# Residue by Residue: A Nanobody Against an ArsR Family Transcriptional Regulator

The target is an ArsR family transcriptional regulator from Papillibacter cinnamivorans, and the binder is a nanobody.

Target sequence: MLEDKHVYEDKAELLKAIGHPVRLCIVQRIMEKGSSNVSGIETCIPSSQSSISQHLTRLKAAGIVRGVRVGNEIHYEICNDEIVPIIKAIFESKGAVFIEGGHDDD
Starting nanobody: QVQLQESGGGLVQAGGSLRLSCAASGNILNIIDSGWYRQAPGKEREFVASITIFGKTDYADSVKGRFTISRDNAKNTVYLQMNSLKPEDTAVYYCAVKVLNTNSGRPYKEYWGQGTQVTVSS

The predicted pose of the binder on its target:
Amino acid sequence: MLEDKHVYEDKAELLKAIGHPVRLCIVQRIMEKGSSNVSGIETCIPSSQSSISQHLTRLKAAGIVRGVRVGNEIHYEICNDEIVPIIKAIFESKGAVFIEGGHDDD
Amino acid sequence: QVQLQESGGGLVQAGGSLRLSCAASGNILNIIDSGWYRQAPGKEREFVASITIFGKTDYADSVKGRFTISRDNAKNTVYLQMNSLKPEDTAVYYCAVKVLNTNSGRPYKEYWGQGTQVTVSS
Repeated sequence: MLEDKHVYEDKAELLKAIGHPVRLCIVQRIMEKGSSNVSGIETCIPSSQSSISQHLTRLKAAGIVRGVRVGNEIHYEICNDEIVPIIKAIFESKGAVFIEGGHDDD
Repeated sequence: QVQLQESGGGLVQAGGSLRLSCAASGNILNIIDSGWYRQAPGKEREFVASITIFGKTDYADSVKGRFTISRDNAKNTVYLQMNSLKPEDTAVYYCAVKVLNTNSGRPYKEYWGQGTQVTVSS
């Protein structure tokens, strides 16, 4: 029982880190661009720069993103590949439609 | 390493339909973007359609409303349903994927299939 607690805590922390609409959108934007500074992240939900910075801090603490200094800026990139299969499972579409949650239906 | 195998190409009459398949194997868990590109003789390779792990799709204007990209994660396969085909859709169609690279340096690695010929006759 105690040996399993560490594994569940680690997995739960990963899920909590991406279990927020703004943080999930931030992860998507970083994946689309490869990396981005704070001002280059446009979320699906209107968010202030300070709110985006707080979410990035949360993602960084969970080991999902890391900051890399590029000139005068910090650029964030994905540094955890465990989230990719999880995102695939969450967003798997049935046929030609997207799952619910704010996707365009182009 | 990721290997991609395209199938489903062939000869079809204008107005007809084809479904292309791209089966991925190897280190596939970190595929974050999959897409179709095409190259006609004497032309540059052009984007056709893409789908991300978030389910977001994108299409070239020339195929919107006629082509549909989809994914079957259980089979690690991406499909391109091509309807209302026109002679101008004649090309070699290539599957490509982006794989997340969590090591430093390059954030993505791209892998390409060998291509499958689609020929649309009048």

All structures here are computer models, and every binding effect was predicted by scoring those modelled interfaces, not measured. Residues are numbered sequentially along each chain.

## CDR3 beside Arg66 and Asp81

Step 1 combined I53D in CDR2 with T102R and S104Q in CDR3. The triple variant was far less likely to bind, by the model, so the start remained the current lead. Ile53 had sat against the target's Met31, Val84, Ile87 and Lys88. Thr102 had bonded to Arg66 through its backbone and rested on Cys79, Asn80 and Asp81, while Ser104 only grazed Arg66. The variant could not be placed with confidence, so its own contacts are unknown. One likely factor is the charge that Asp53 brought to a largely nonpolar patch.

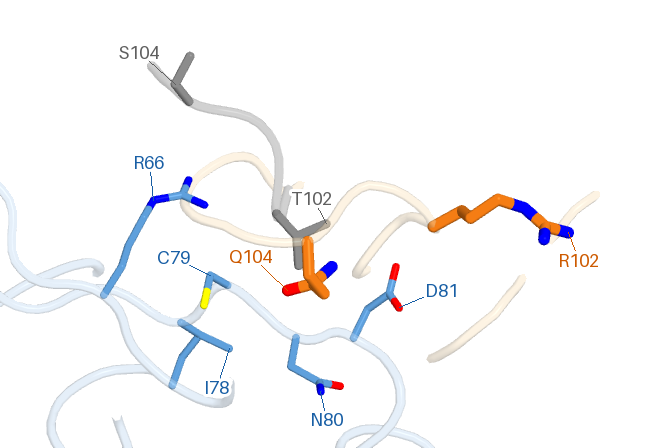
Close-up of T102R and S104Q near target residues Arg66, Ile78, Cys79, Asn80 and Asp81, with the old side chains gray, the new ones orange and the target blue. In every panel, a dashed line is a polar contact in that particular model; the text follows the consensus of the predictions, so the two can differ.

Step 2 paired D58N in CDR2 with T102L in CDR3. This pair was predicted to improve binding and became the current lead. Residue 58 had no lasting contact with the target before or after. Leu102 kept every contact Thr102 had made, including the backbone hydrogen bond to Arg66, while Tyr108 lost its contacts with Met31 and a hydrogen bond to the backbone of Gly34. The contact changes therefore do not explain the gain, though Leu's larger nonpolar side chain may have covered more of the surface around Cys79.

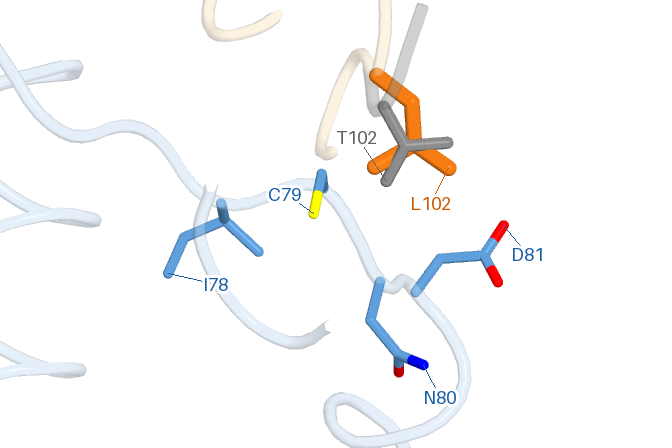
Close-up of T102L beside target residues Ile78, Cys79, Asn80 and Asp81.

## The CDR2 tip in the helical groove

Step 3 brought together F54N in CDR2 and G105R in CDR3. It ranked far worse, and the current lead stayed. Phe54 had been buried among the target's Val27, Gln28, Met31, Ile87 and Phe91; Gly105 made only light contact with Glu77. No reliable placement emerged for the variant. Small, polar Asn probably could not replace an aromatic ring in so nonpolar a setting, though G105R may also have contributed.

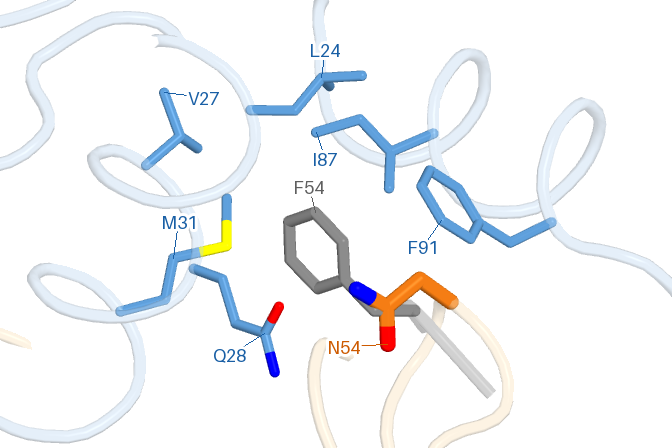
Close-up of F54N among target residues Leu24, Val27, Gln28, Met31, Ile87 and Phe91.

## CDR1 and the loops around it

Step 4 joined I28T and S34E in CDR1 with N103R in CDR3. The trio was predicted to impair binding severely and was not kept. Ile28 had brushed Lys88, Asn103 had brushed Arg66, and Ser34 had no lasting contact. With so little contact to lose and no dependable model of the variant, the size of the drop goes unexplained.

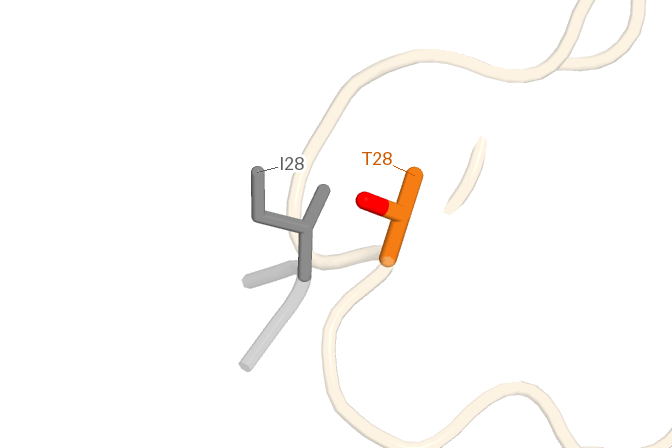
Close-up of I28T, where no target residue lies close enough to be drawn.

Step 5 made four swaps: N30W in CDR1, I53L in CDR2, and L102R and N103Y in CDR3. The result was expected to be a much weaker binder, and the lead was unchanged. Asn30 had hydrogen-bonded to Asp81, Ile53 and Leu102 held the contacts already described, and Asn103 lay lightly against Arg66. The variant's placement was uncertain. Trp30, much larger and less polar than Asn, may have fitted poorly beside Asp81, but four simultaneous changes cannot be separated.

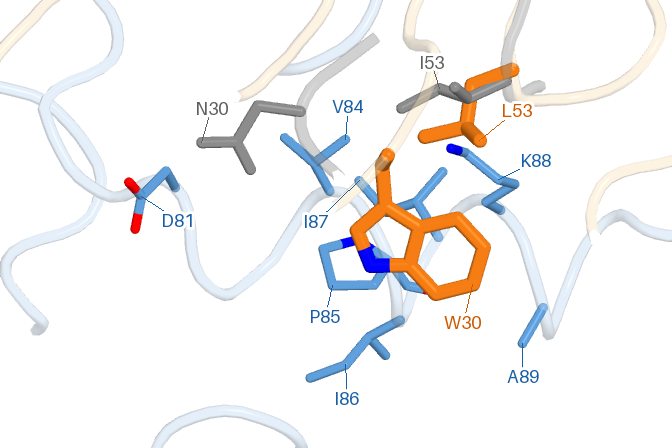
Close-up of N30W and I53L near target residues Asp81, Val84, Ile87 and Lys88.

Step 6 set I31D in CDR1 alongside F54R and G55D in CDR2 and G105Y in CDR3. By the model, it was far less likely to bind, and none of the four was carried forward. Phe54 again gave up its place among Val27, Met31, Ile87 and Phe91. Ile31 had touched Val84 and Lys88 only lightly, Gly105 had done the same with Glu77, and Gly55 had no lasting contact. No trustworthy pose showed what replaced them. A charged Arg at position 54 was probably poorly suited to those nonpolar neighbours.

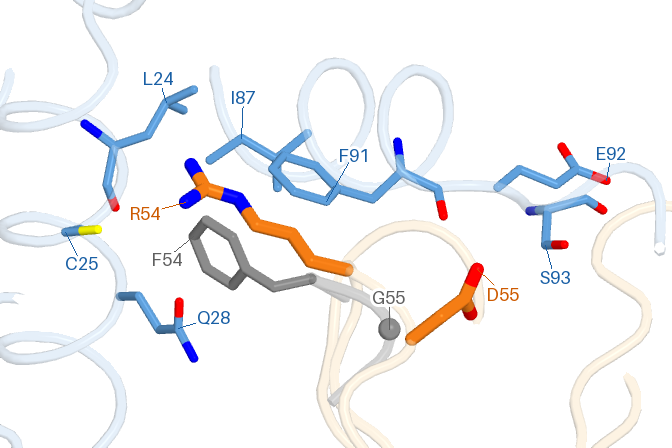
Close-up of F54R and G55D near target residues Leu24, Gln28, Ile87, Phe91 and Glu92.

Step 7 used I28V and L29V in CDR1, I53V in CDR2 and L100T in CDR3. Binding was predicted to weaken greatly, so the lead stood. Positions 28 and 29 had made only light contact around Lys88, whereas Ile53 lay on Met31, Val84, Ile87 and Lys88, and Leu100 on Ile78 and Asp81. The variant's contacts could not be modelled with confidence. Each swap removed nonpolar bulk, a plausible shared cause, though no single swap can be blamed.

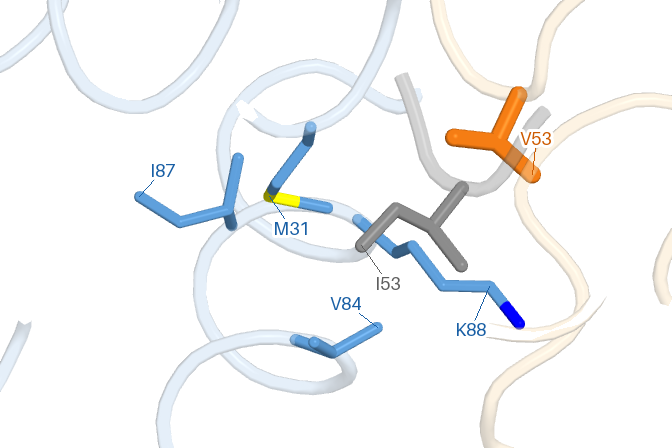
Close-up of I53V beside target residues Met31, Val84, Ile87 and Lys88.

Step 8 grouped I28V and L29E in CDR1 with G105K in CDR3. It ranked far worse than the lead, which was retained. All three original residues had made only slight contact, the first two near Lys88 and Gly105 near Glu77. Both new charges were opposite to that of the nearby target residue, so simple attraction would not have foretold this loss. The contacts offer no explanation.

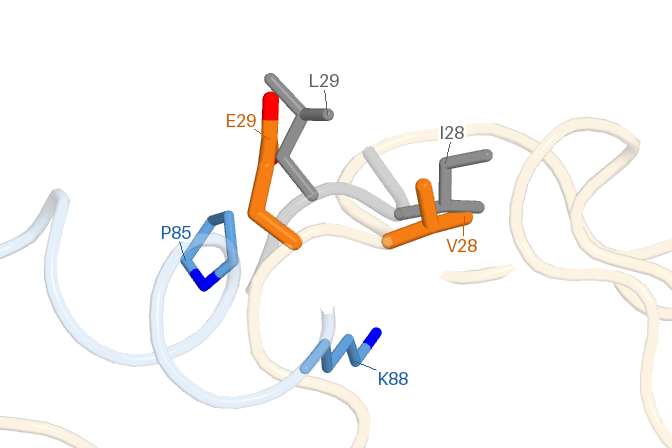
Close-up of I28V and L29E near target residues Pro85 and Lys88.

## Where CDR2 and CDR3 meet the target

Step 9 introduced T52N in CDR2 with N101L and K109P in CDR3. The trio ranked better and became the current lead. Asn52 gained light contact with Gln28 and Glu32, while positions 101 and 109 stayed clear of the target. The whole pose shifted: Leu100 exchanged Asp81 for Met31, Tyr108 regained Met31, and Asn103 hydrogen-bonded to Arg66. In return, Leu102 lost its backbone bond to Arg66 and Ser104 its hydrogen bond to Glu77. Nonpolar Leu100 probably suited Met31 better than charged Asp81, but the gain belongs to the trio.

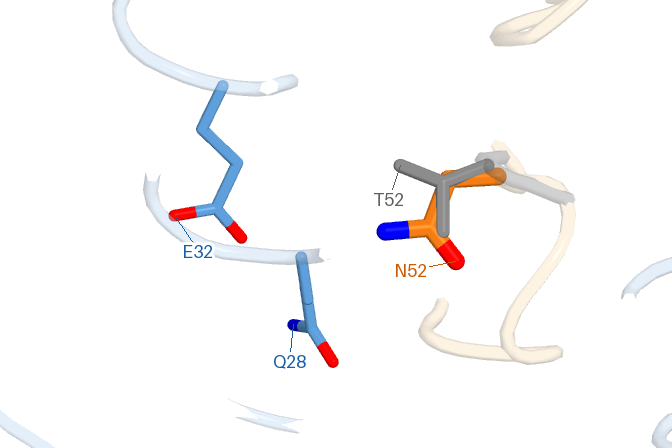
Close-up of T52N near target residues Gln28 and Glu32.

Step 10 changed two CDR3 residues, L102V and Y108L. The pair was expected to be a far weaker binder and was dropped. Leu102 had covered Ile78, Cys79, Asn80 and Asp81, and Tyr108 had rested on Met31 and Gly34. The variant had no secure placement. Both replacements were smaller, which may have left part of this surface uncovered.

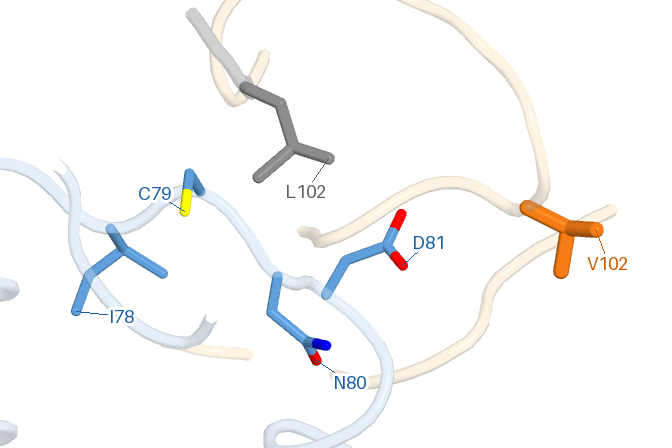
Close-up of L102V beside target residues Ile78, Cys79, Asn80 and Asp81.

Step 11 combined L100V and N103D, also in CDR3. It was predicted to impair binding badly, leaving the lead in place. Leu100 had lain against Met31 and Ile78, and Asn103 had bonded to Arg66. What the new residues touched remained unclear. Val's shorter side chain may have covered less of the nonpolar surface; Asp beside Arg66 would not be an obvious charge clash.

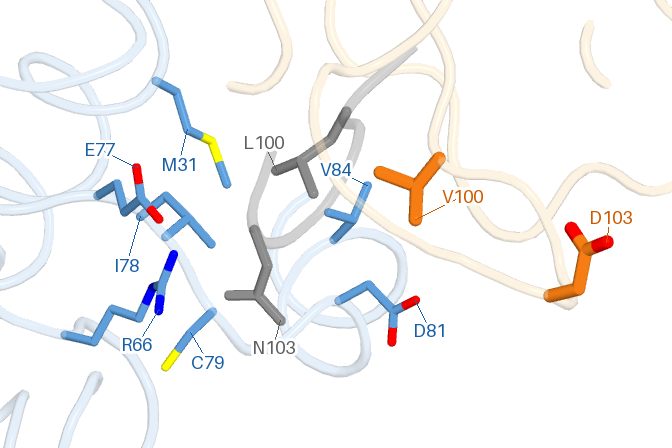
Close-up of L100V and N103D near target residues Met31, Arg66, Ile78 and Asp81.

## CDR1 at Lys88 and CDR3 at Lys33

Step 12 placed I28T, L29D and S34E in CDR1 together with R106G in CDR3. The set was more likely to bind, by the model, and became the current lead. Residues 28 and 29 kept their backbone hydrogen bonds to Lys88 despite their new side chains. Glu34 made no lasting contact, and Gly106 came lightly against Lys33 and Gly34. Removing Arg106's positive charge near Lys33 may have helped, but the four effects were not separated.

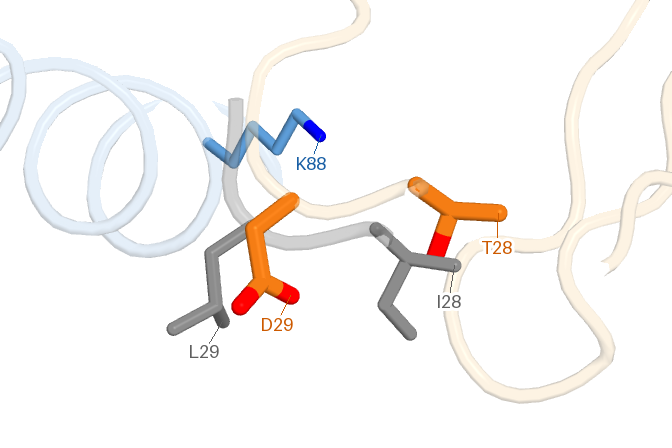
Close-up of I28T and L29D near target residue Lys88.

Step 13 tested I53L in CDR2 with L100R in CDR3. The pair ranked far worse, and the lead held. Here the variant's pose was clear, but shifted. Leu53 kept Met31 and met Glu32, but lost Ile87 and Lys88. Arg100 gave up Met31, reached Gly34 and hydrogen-bonded to the backbone of Ile78. Asn52 and Phe54 gained contacts with Glu32, yet the CDR1 hydrogen bonds to Lys88 from residues 28 and 29, and to Asp81 from Asn30, disappeared. Charged Arg100 was probably a poor substitute for Leu beside Met31.

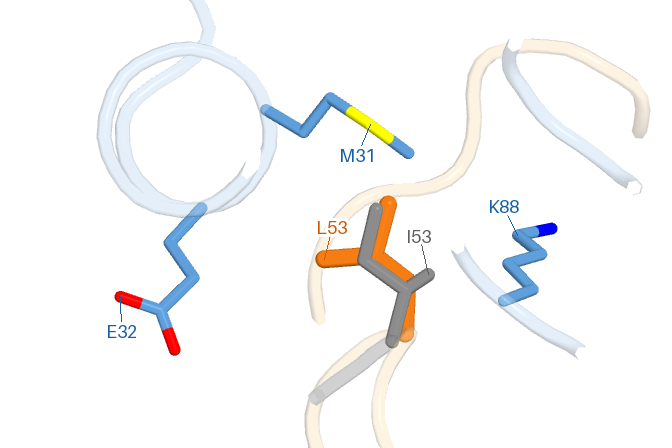
Close-up of I53L near target residues Met31, Glu32 and Lys88.

## The Arg66 contact and the CDR1–CDR2 face

Step 14 united D33S in CDR1 with V99K and N103R in CDR3. It was predicted to weaken binding, and the lead was kept. Residues 33 and 99 had no lasting target contact before or after. Arg103 lost Asn103's hydrogen bond to Arg66, and Asp29 lost its backbone bond to Lys88, while Lys56 gained a salt bridge with Glu32. These contacts alone do not show which swap was responsible.

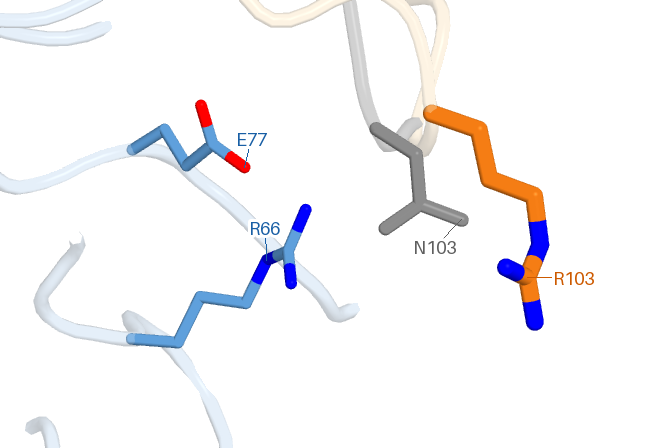
Close-up of N103R near target residues Arg66 and Glu77.

Step 15 applied N30D in CDR1 with L100I and S104N in CDR3. This version was expected to be a much weaker binder, and the lead did not change. Asp30 lost the hydrogen bond to Asp81 and merely touched Val84. Ile100 exchanged Met31 for Val84 while keeping Ile78, and residue 104 still only skimmed Glu77. Repulsion between Asp30 and the target's Asp81 is a likely contributor.

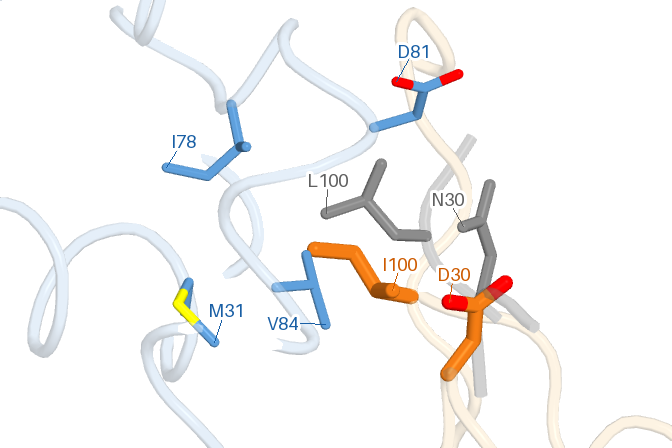
Close-up of N30D and L100I near target residues Met31, Ile78, Asp81 and Val84.

Step 16 took T28V in CDR1, I53V in CDR2 and G105A in CDR3. It ranked worse than the lead, which remained. Val28 preserved the backbone bond to Lys88. Val53 kept Ile87 and Lys88 but lost Met31, and Ala105 lost the backbone hydrogen bonds that Gly105 had made to Ser35 and Glu77. Val's smaller size may account for the lost Met31 contact, though not necessarily for the whole decline.

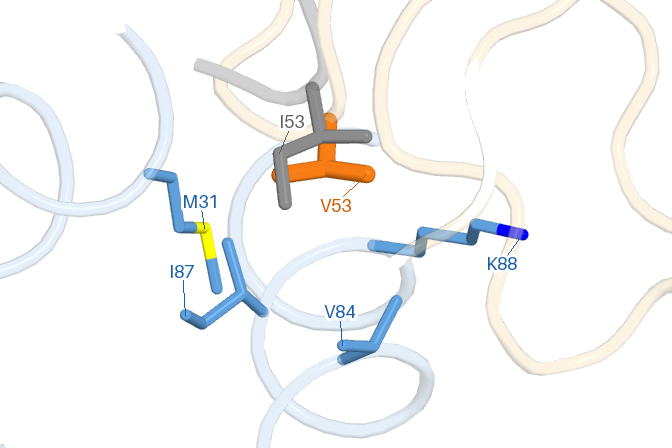
Close-up of I53V near target residues Met31, Val84, Ile87 and Lys88.

Step 17 coupled F54N in CDR2 with N103D in CDR3. Binding was predicted to suffer a large loss, and neither swap was kept. Phe54 had by then also reached Leu24, adding to its contacts with Val27, Gln28, Met31, Ile87 and Phe91, and Asn103 had bonded to Arg66. The variant could not be positioned reliably. Replacing Phe with a small polar residue probably sacrificed much of the nonpolar contact.

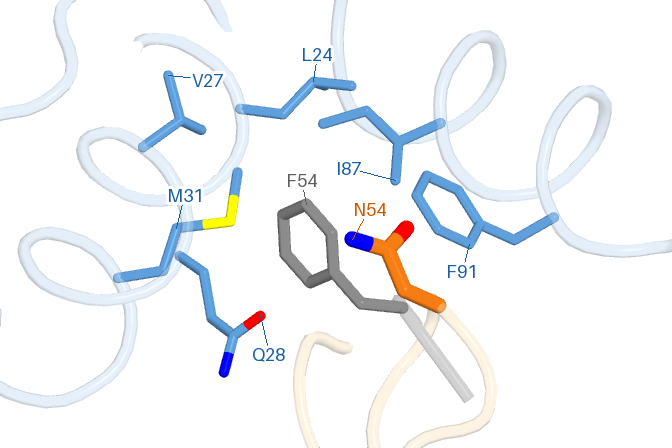
Close-up of F54N among target residues Leu24, Val27, Gln28, Met31, Ile87 and Phe91.

Step 18 paired D33S in CDR1 with N103R in CDR3. It ranked about level with the current lead, which was left as it was. Residue 33 still had no lasting contact, and Arg103 replaced a hydrogen bond to Arg66 with a nearby like charge. That cost was evidently small or offset. Step 14 had contained these same two swaps plus V99K, so the comparison points to V99K as the source of its predicted decline.

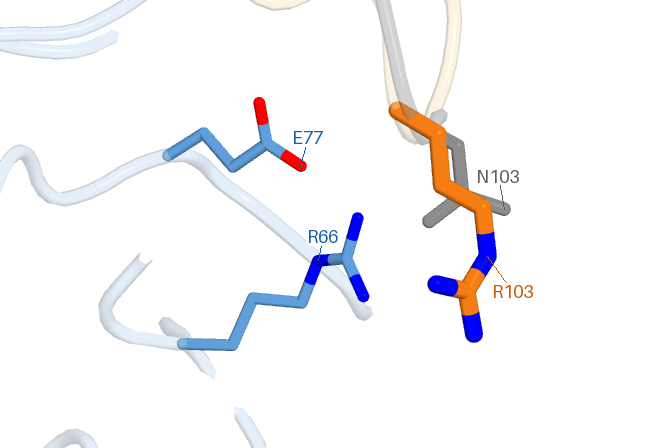
Close-up of N103R near target residues Arg66 and Glu77.

## The complete interface

The best design was the one from step 12, carrying the swaps of steps 2, 9 and 12. It ranked far better than the start, although its modelled interface is only moderately confident.

Final nanobody: QVQLQESGGGLVQAGGSLRLSCAASGNTDNIIDEGWYRQAPGKEREFVASINIFGKTNYADSVKGRFTISRDNAKNTVYLQMNSLKPEDTAVYYCAVKVLLLNSGGPYPEYWGQGTQVTVSS

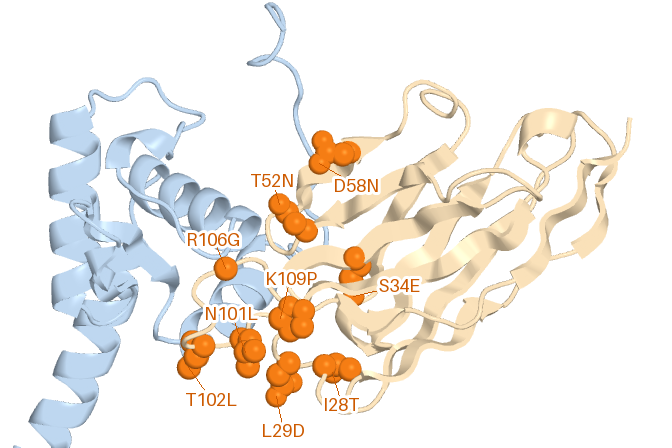
The whole final complex, with the target pale blue, the binder pale orange and the side chains that differ from the start shown as orange spheres.

## What this target wants from a binder

The predictions favor a large aromatic residue at binder position 54, set among the target's Leu24, Val27, Met31, Ile87 and Phe91. Asn and Arg there always accompanied large losses. Position 53 favors Ile: Asp, Leu and Val all appeared in losing sets, so both polarity and shape may matter.

In CDR3, Leu is favored at 100, against Met31 and Ile78, and at 102, against Cys79, Asn80 and Asp81. Tyr108 is worth keeping against Met31 and Gly34, and Gly105 is best left alone, since every replacement came in a losing set. Position 103 tolerated Arg in one pairing, while Asp appeared only in poor combinations. Lys at 99 is best avoided.

In CDR1, Asn30 suits Asp81 better than Trp or Asp appeared to. Positions 28 and 29 meet Lys88 through their backbones, so their side chains have some freedom, but context matters: Thr28 appeared in both a losing and a winning set. Most swaps were tested in company, so these remain preferences to test, not rules.